# Changing an antibody Fv against the immunity protein CdiI

A tryptophan, the only one in the target chain, sits on a helix at the site studied here, near an N-terminal stretch of mixed hydrophobic and acidic residues. The target is the ribonuclease toxin immunity protein CdiI from Stenotrophomonas, possibly one domain of it. Every structure and binding effect below is computed, not measured.

Target: MIMLSLFEAYDDRDPQWVAKAYFDRIYELGIFVRVVGQLSSGNGYGVDGAYCAFPDPDSFYEEDRFEGVRFIYGQGDGAETLFLSGAEFFALMEAACKSYVESAGEGGVELIKIISESPLR

Starting binder: VH: EVKLEESGGGLVQPGGSLKLSCAASGFKIFFYAVSWVRQTPDKRLELVAATSKVSFDAYYPDSVKGRFTISRDRAKNTLYLQMSSLKSEDTAMYYCTRTDHKYKGMMTYWGQGTLVTVSA VL: DIVMTQSQKFMSTSVGDRVTVTCKASQNIGSYLAWYQQKPGQSPKGLIYSASNRASGVPDRFIGSGSGTDFTLTISNVQSGDLAEYFCQQAYELPLTFGAGTKLELK

Co-folded model of the target and the binder:
């Protein structure tokens, strides 16, 4: 169903709302399983206004040498950034996947496998 | 208490423009799926603009695409509908609506509506 | 676009009766169907979501049923406050579309 989200009833008082909004956006776009496949392998993925990045300690750019997993949500001056620890990130991704499977979304069986085999555990 | 209050309707000539407002209280509009639905004089209901929660994208049916723009002002907690190139067929009562995740695409909250009349 | 058809524009009834309002979708929409009630001079009010679930505060005499393409709203023990117009709406895909309405009138 096109107008559903994976995370219920959050707003800017939720410390993880930036990351929840990212996963809800990826779900809304119909690319959830593909993007989770990339994230579960440690590869970032971004669309306009919604970004998830892993650190690159060898990057020329200092802003890429951060700790944890970085989420950005918003456009222009309204964009907000959130860093999650690896453990926080994986737990939230698992919660998103559980919600996706409960909604009977396509690829749920494959998604369970992707998460169970993730090197990021 | 959740409330939606539309304003900005009126009489306008064909080809004209109008901006509708929907002031929201009791919830933060950025975090909910919000929409504009119109009811024409023959009582037919039509979705004319929608956003999902936290989305930057908007949906428009072909009947208004390119002429109507939905937007949100997060600081004012207000939803807008900018209408341009108005036609007599756009004459309707315009409602602001909110959909909750719990209700699976049913619009659970409606404002009282604001009337737009497009007439020569 | 998914076309929602309410074949009866008007239905006459009496207080205490049982009426059934029908709605047909132009394609399989599963259970993604909502019903609305609209009284004269008022905004629509959500009654039923997911074909059969009553919204908060809706009396038990309003019963939604169906799946796939054929849906019904049954109102048992009709009361004067139920004399209104009823719309179905599919929630399966964008654009969300509505039936043309069925007006329930006192006989």
């Amino acid at each position: 169903m096109i107008m559903l989200s994976l995370f219920e009833a959050y707003d800017d008082r939720d410390p993880q709302w930036v990351a929840k909004a990212y996963f809800d956006r990826i779900y809304e776009l119909g690319i959830f399983v593909r993007v989770v496949g990339q994230l579960s392998s440690g590869n970032g993925y971004g669309v306009d206004g919604a970004y998830c990045a892993f650190p690159d300690p060898d990057s020329f750019y200092e802003e890429d040498r951060f700790e944890g997993v970085r989420f950005i949500y918003g456009q222009g001056d309204g964009a907000e950034t959130l860093f999650l620890s690896g453990a926080e990130f994986f737990a939230l991704m698992e919660a998103a996947c559980k919600s996706y499977v409960e909604s009977a979304g396509e690829g749920g069986v494959e998604l369970i496998k992707i998460i169970s085999e993730s090197p990021l555990r | 208490e959740v409330k939606l209050e539309e304003s900005g309707g009126g009489l306008v000539q064909p080809g004209g423009s109008l901006k509708l407002s929907c002031a929201a209280s009791g919830f933060k509009i950025f975090f909910y799926a919000v929409s504009w639905v119109r009811q024409t004089p023959d009582k037919r209901l039509e979705l004319v603009a929608a956003t999902s929660k936290v989305s930057f994208d908007a949906y428009y049916p072909d009947s208004v695409k390119g002429r109507f723009t939905i937007s949100r002002d997060r600081a004012k907690n207000t939803l807008y509908l900018q209408m341009s190139s108005l036609k007599s067929e756009d004459t309707a009562m315009y409602y602001c609506t909110r959909t909750d995740h719990k209700y699976k695409g049913m619009m659970t909250y409606w404002g009282q509506g604001t009337l737009v009349t497009v007439s020569a | 676009d998914i076309v929602m058809t309410q074949s009866q524009k008007f239905m006459s009834t009496s207080v205490g009766d049982r009426v059934t309002v029908t709605c047909k979708a132009s394609q399989n929409i599963g259970s993604y169907l909502a019903w609305y009630q609209q009284k004269p001079g008022q905004s629509p009010k959500g009654l039923i979501y997911s074909a059969s679930n009553r919204a908060s505060g809706v009396p038990d005499r309003f019963i939604g049923s169906g799946s796939g393409t054929d849906f019904t709203l049954t109102i048992s023990n009709v009361q004067s406050g139920d004399l209104a117009e009823y719309f179905c709406q599919q929630a399966y895909e964008l654009p969300l579309t509505f039936g043309a309405g069925t007006k329930l009138e006192l006989k």

Binder residues carry the label VH or VL, and the others belong to the target. Numbering is sequential along each chain. Each design is built on the running best and compared with it.

## Design 1: VH D57E

VH D57, in CDR-H2, has no steady contact with the target. Does lengthening it to glutamate raise binding?

Prediction: It does, and this design becomes the running best.

VH E57 has no steady contact either, but VH A33 now packs on M3 and VH H101 hydrogen-bonds to the M3 backbone. The benefit may be indirect, through a shift in how the Fv sits.

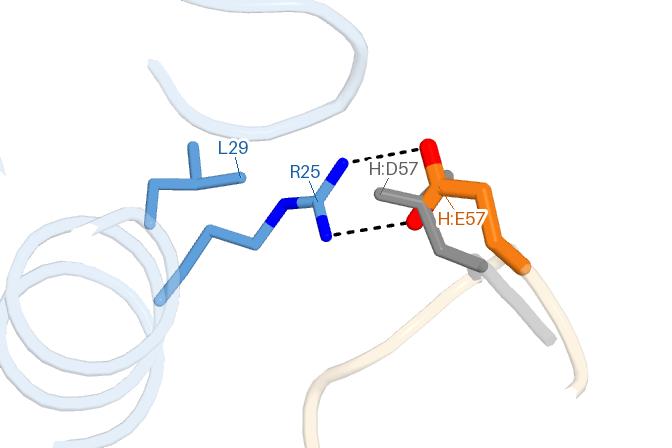
VH D57E near R25 and L29, with the old side chain gray, the new one orange and target residues blue. Each close-up shows one of several predicted models, with close polar atoms joined by dashes; the text follows the consensus of the predictions, so the two can differ.

## Design 2: VL A91I

VL A91, in CDR-L3, only grazes M1. How does isoleucine here affect binding?

Prediction: Binding is impaired, so the change is dropped.

VL I91 finds no steady partner, and the bond from VH H101 to M3 is lost. The branched side chain may disturb neighboring loops.

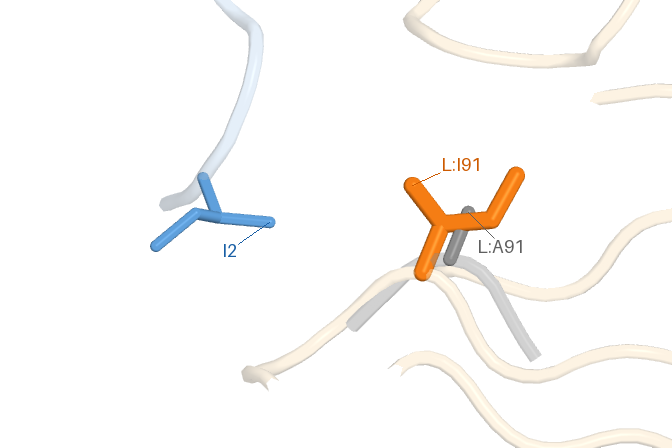
VL A91I beside target I2.

## Design 3: VL L94Y

VL L94, also in CDR-L3, rests against I2. Does tyrosine reduce the binder's hold?

Prediction: Yes, the hold is reduced, and leucine stays.

VL Y94 still meets I2, but VH H101 loses its bond to M3 and VH K53 its salt bridge with D24. The ring may nudge the Fv out of position.

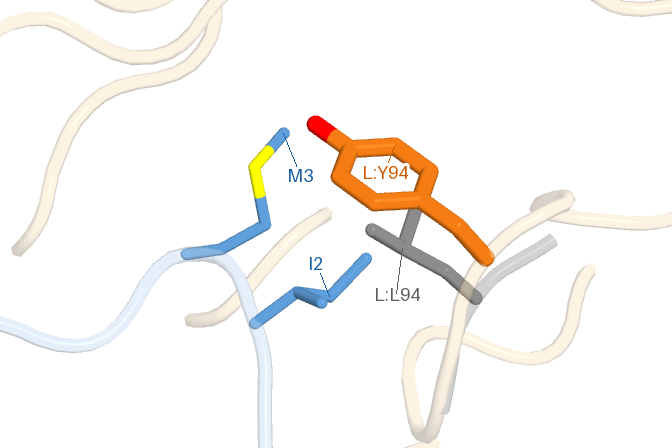
VL L94Y with target I2 and M3.

## Design 4: VH K53S and VH H101Q

VH K53, in CDR-H2, hydrogen-bonds to S5 and the F7 backbone, packs on Y10 and pairs with D24. VH H101, in CDR-H3, bonds to the M3 backbone and lies against S5. Does this variant bind more tightly than the running best?

Prediction: No, far less tightly. Neither change is kept.

The model cannot place the Fv reliably. Both residues tie it to the target's N-terminal stretch, but this design cannot separate their contributions.

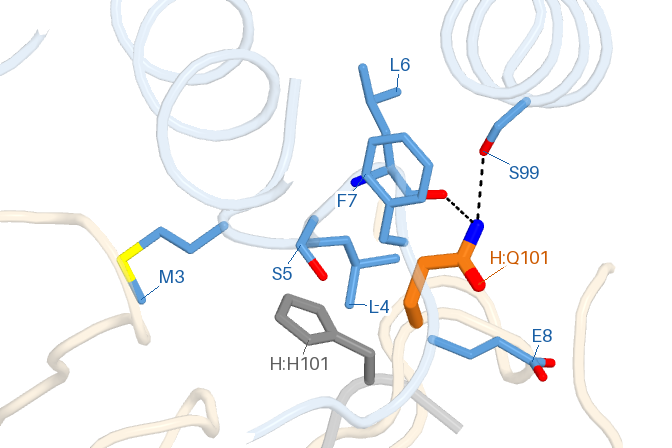
VH H101Q beside the target stretch from M3 to E8.

## Design 5: VL L96I

VL L96, in CDR-L3, packs on I2. Does its isomer make the binder stickier?

Prediction: No, much less sticky, so leucine remains.

VL I96 merely brushes M3, and both VH A33 and VH H101 lose their contacts with that residue. Branching nearer the backbone probably spoils the fit against I2.

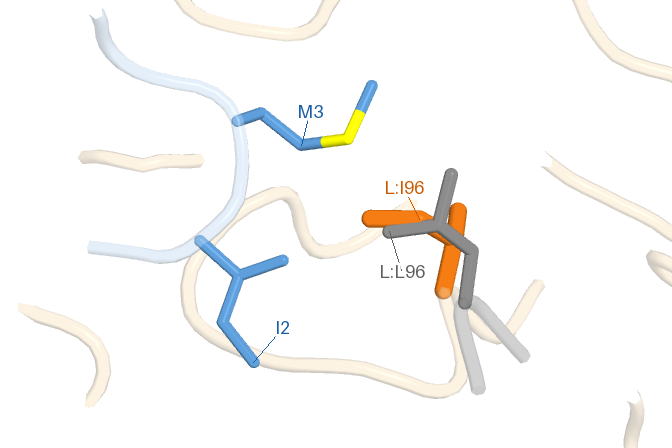
VL L96I with target I2 and M3.

## Design 6: VH K53S

Here only VH K53 changes, the lysine that reaches S5, F7, Y10 and D24. With serine in its place, would the binder hold more firmly?

Prediction: No, far less firmly. The running best stands.

No dependable binding mode emerges. Serine lacks lysine's reach and charge, and with VH S52 next door, nothing appears to compensate.

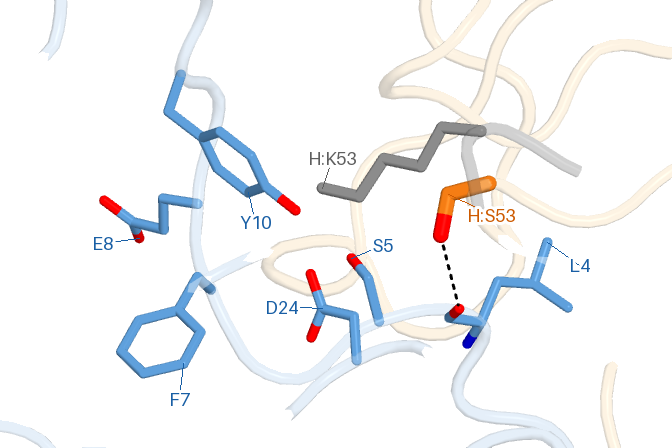
VH K53S among target S5, F7, Y10 and D24.

## Design 7: VH F31M and VH S55T

VH F31, in CDR-H1, packs on Y10, D11, D12 and W17. VH S55, in CDR-H2, only skims R25 and E28. Do these changes raise binding?

Prediction: They don't; they lower it sharply and are discarded.

The Fv's placement becomes uncertain. Flexible methionine may be a poor substitute for a flat ring among aromatic neighbors, though the threonine could also contribute.

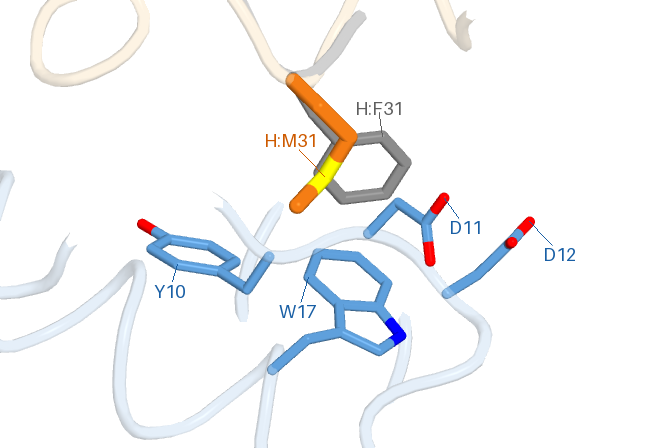
VH F31M, laid onto the earlier design's pose, with target Y10, D11, D12 and W17.

## Design 8: VH F56K and VH E57Q

VH F56, in CDR-H2, lies against R25, G49, Y73, G74 and Q75, while VH E57 has no steady partner. What do these changes do to binding?

Prediction: Binding is severely impaired, and neither is carried forward.

The model finds no convincing complex. Losing the ring and shifting toward positive charge near R25 are both plausible causes.

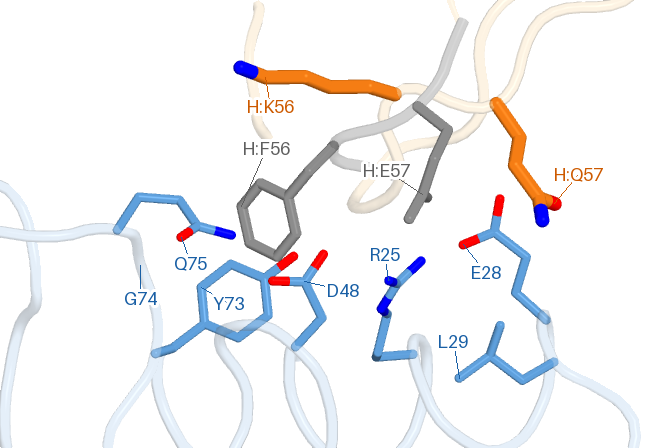
VH F56K and VH E57Q near target R25, E28, Y73, G74 and Q75.

## Design 9: VH F56N

This change alone replaces the VH F56 ring that spans R25, G49 and Y73 to Q75. Does asparagine reduce the hold?

Prediction: Yes, greatly, so phenylalanine stays.

Again the Fv has no reliable position. Glycines leave backbone exposed for a flat ring to cover, which neither asparagine nor lysine is likely to do well.

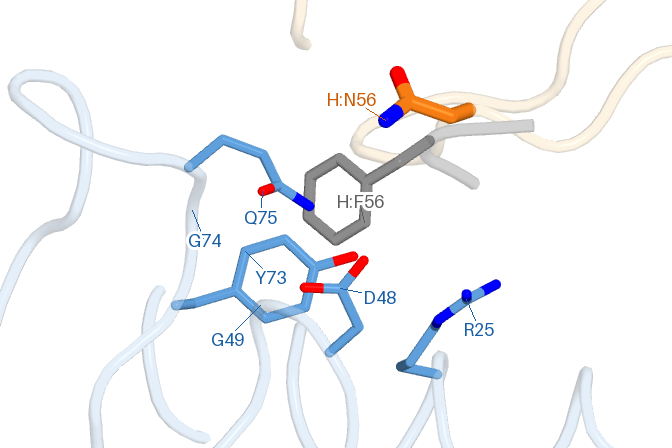
VH F56N with target R25, G49, Y73, G74 and Q75.

## Design 10: VH S52L and VH K53S

In CDR-H2, VH S52 hydrogen-bonds to E28, and VH K53 engages S5, F7, Y10 and D24. Does this variant bind more tightly than the running best?

Prediction: Yes, far more tightly. It becomes the running best, joining both changes to VH D57E.

VH L52 packs on E28, while VH S53 only grazes Y10. VH V54 leaves D24 and gains Y10, VH S55 hydrogen-bonds to E28, and VH E57 packs on E28. Contacts from VH F30 to W17 and VH A33 to M3 disappear.

The loop seems to reseat itself around E28. VH K53S alone was strongly unfavorable, so its effect depends on its neighbor. VH S52L is untested alone, so the credit goes to the pair.

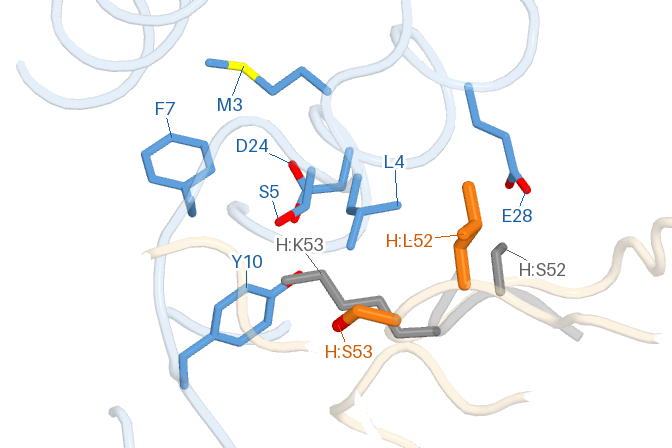
VH S52L and VH K53S with target F7, Y10, D24 and E28.

## Design 11: VH F31V

VH F31 still nestles against Y10, D11, D12 and W17. Does valine make the binder stickier?

Prediction: No, far less sticky, and the change is dropped.

No trustworthy pose results. Valine is hydrophobic but probably too short to span this patch, suggesting that size and shape matter here.

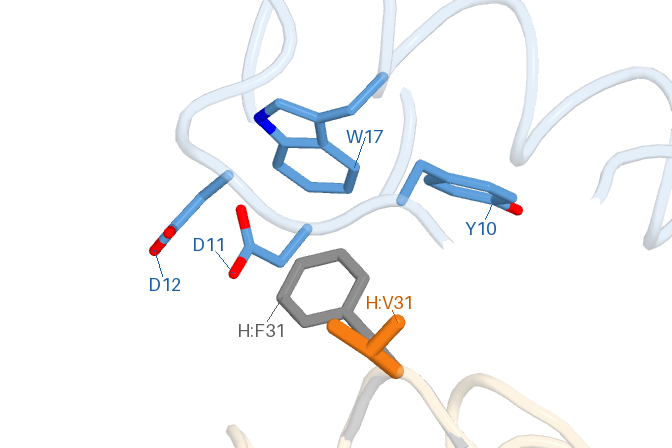
VH F31V, laid onto the earlier design's pose, with target Y10, D11, D12 and W17.

## Design 12: VH G105Y

VH G105, in CDR-H3, lightly brushes L4. With tyrosine there, would the binder hold more firmly?

Prediction: No, less firmly, so glycine remains.

VH Y105 packs on L4, but VH K28 stops packing on D11. A side chain here may restrict the loop or tilt the Fv, outweighing the new contact.

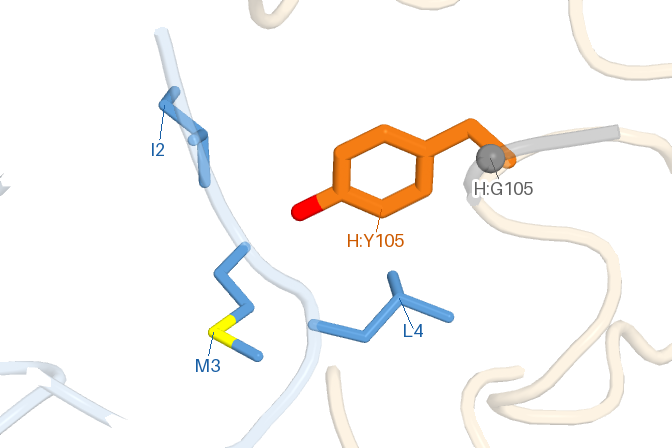
VH G105Y beside target I2, M3 and L4.

## Design 13: VH Y59F and VH G105R

VH Y59, in CDR-H2, hydrogen-bonds to E28, and VH G105 skims L4. Do these changes raise binding?

Prediction: They don't; they lower it markedly, and neither is kept.

VH R105 packs on L4 and bonds to the I2 backbone. VH F59, lacking the hydroxyl, has no steady contact. VH L52 loses E28, and VH K28 moves away from D11 and the like-charged R13. Both the missing hydroxyl and the added bulk may contribute.

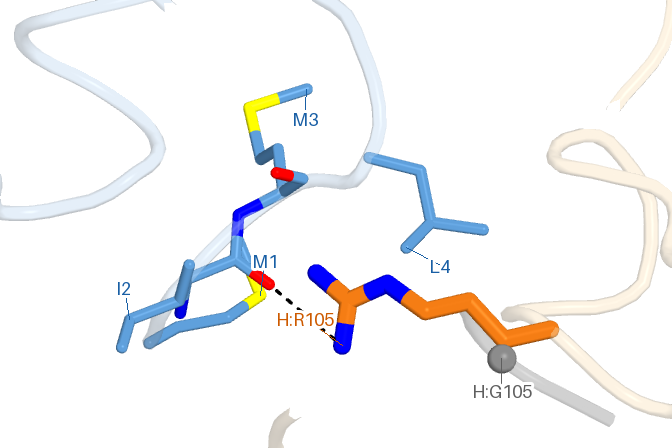
VH G105R beside the target stretch from M1 to L4.

## Design 14: VH L52T

VH L52 rests on E28. Where does threonine leave binding?

Prediction: Binding is heavily impaired, and leucine is retained.

The model cannot settle on a complex. This echoes design 6: next to VH S53, a small polar residue seems unable to supply leucine's packing.

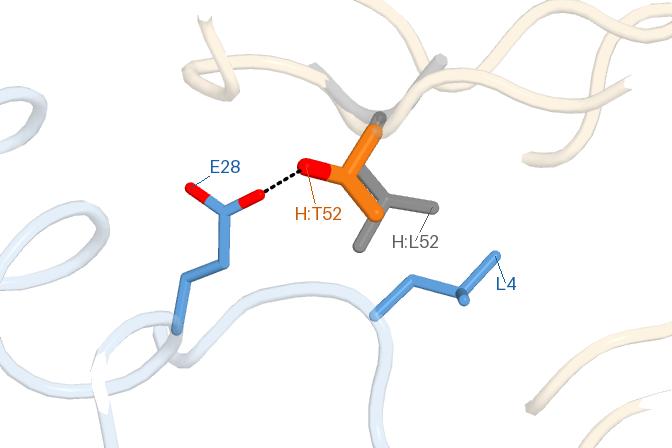
VH L52T with target L4 and E28.

## Design 15: VH F31W and VH L52I

VH F31 contacts Y10, D11, D12 and W17, and VH L52 packs on E28. Do these changes reduce the hold?

Prediction: Yes, substantially, so both are discarded.

The Fv again lacks a reliable placement. Tryptophan may be too large, or isoleucine wrongly branched, and the pair does not reveal which.

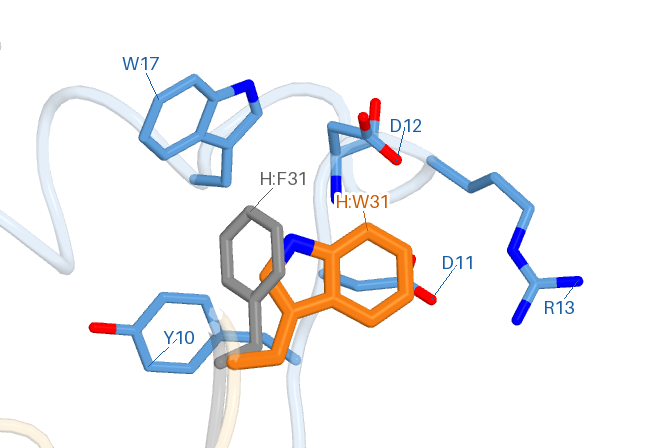
VH F31W, laid onto the earlier design's pose, with target Y10 to R13 and W17.

## The overall best

Design 10, carrying VH S52L, VH K53S and VH D57E, is predicted to bind far better than the start. Its modelled interface is moderately confident.

Final binder: VH: EVKLEESGGGLVQPGGSLKLSCAASGFKIFFYAVSWVRQTPDKRLELVAATLSVSFEAYYPDSVKGRFTISRDRAKNTLYLQMSSLKSEDTAMYYCTRTDHKYKGMMTYWGQGTLVTVSA VL: DIVMTQSQKFMSTSVGDRVTVTCKASQNIGSYLAWYQQKPGQSPKGLIYSASNRASGVPDRFIGSGSGTDFTLTISNVQSGDLAEYFCQQAYELPLTFGAGTKLELK

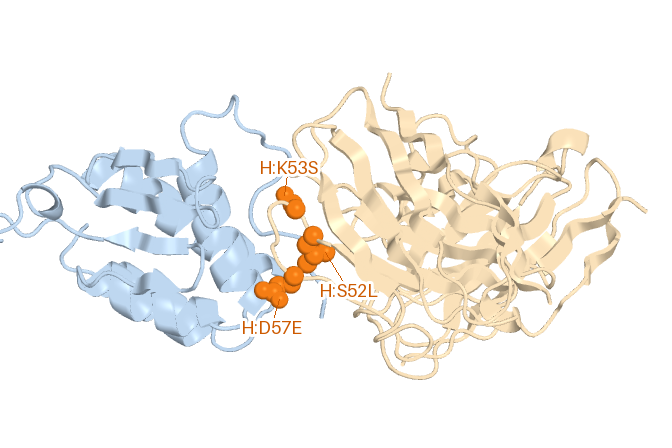
The whole final complex, with the target pale blue, the binder pale orange and side chains that differ from the start as orange spheres.

## What this target wants

The predictions favor phenylalanine at VH 31, against Y10 and W17, and at VH 56, over the surface around Y73. They favor VH L52 paired with VH S53, an arrangement in which VH S55 and VH Y59 hydrogen-bond to E28 and VH E57 forms a salt bridge with R25.

The final model also has VH V54 packing on Y10, A21 and Y73, positively charged VH K28 and VH R74 pairing with D12, and VH H101 bonding to the S5 backbone. VL Y32 and VL Y92 cover M1. These contacts were not tested individually.

Near the target's N-terminus, the predictions favor keeping VL A91 and VH G105 small, and leucine at VL 94 and VL 96. They argue against shrinking either key phenylalanine, placing a small polar residue at VH 52 beside VH S53, or adding bulk just to gain a contact.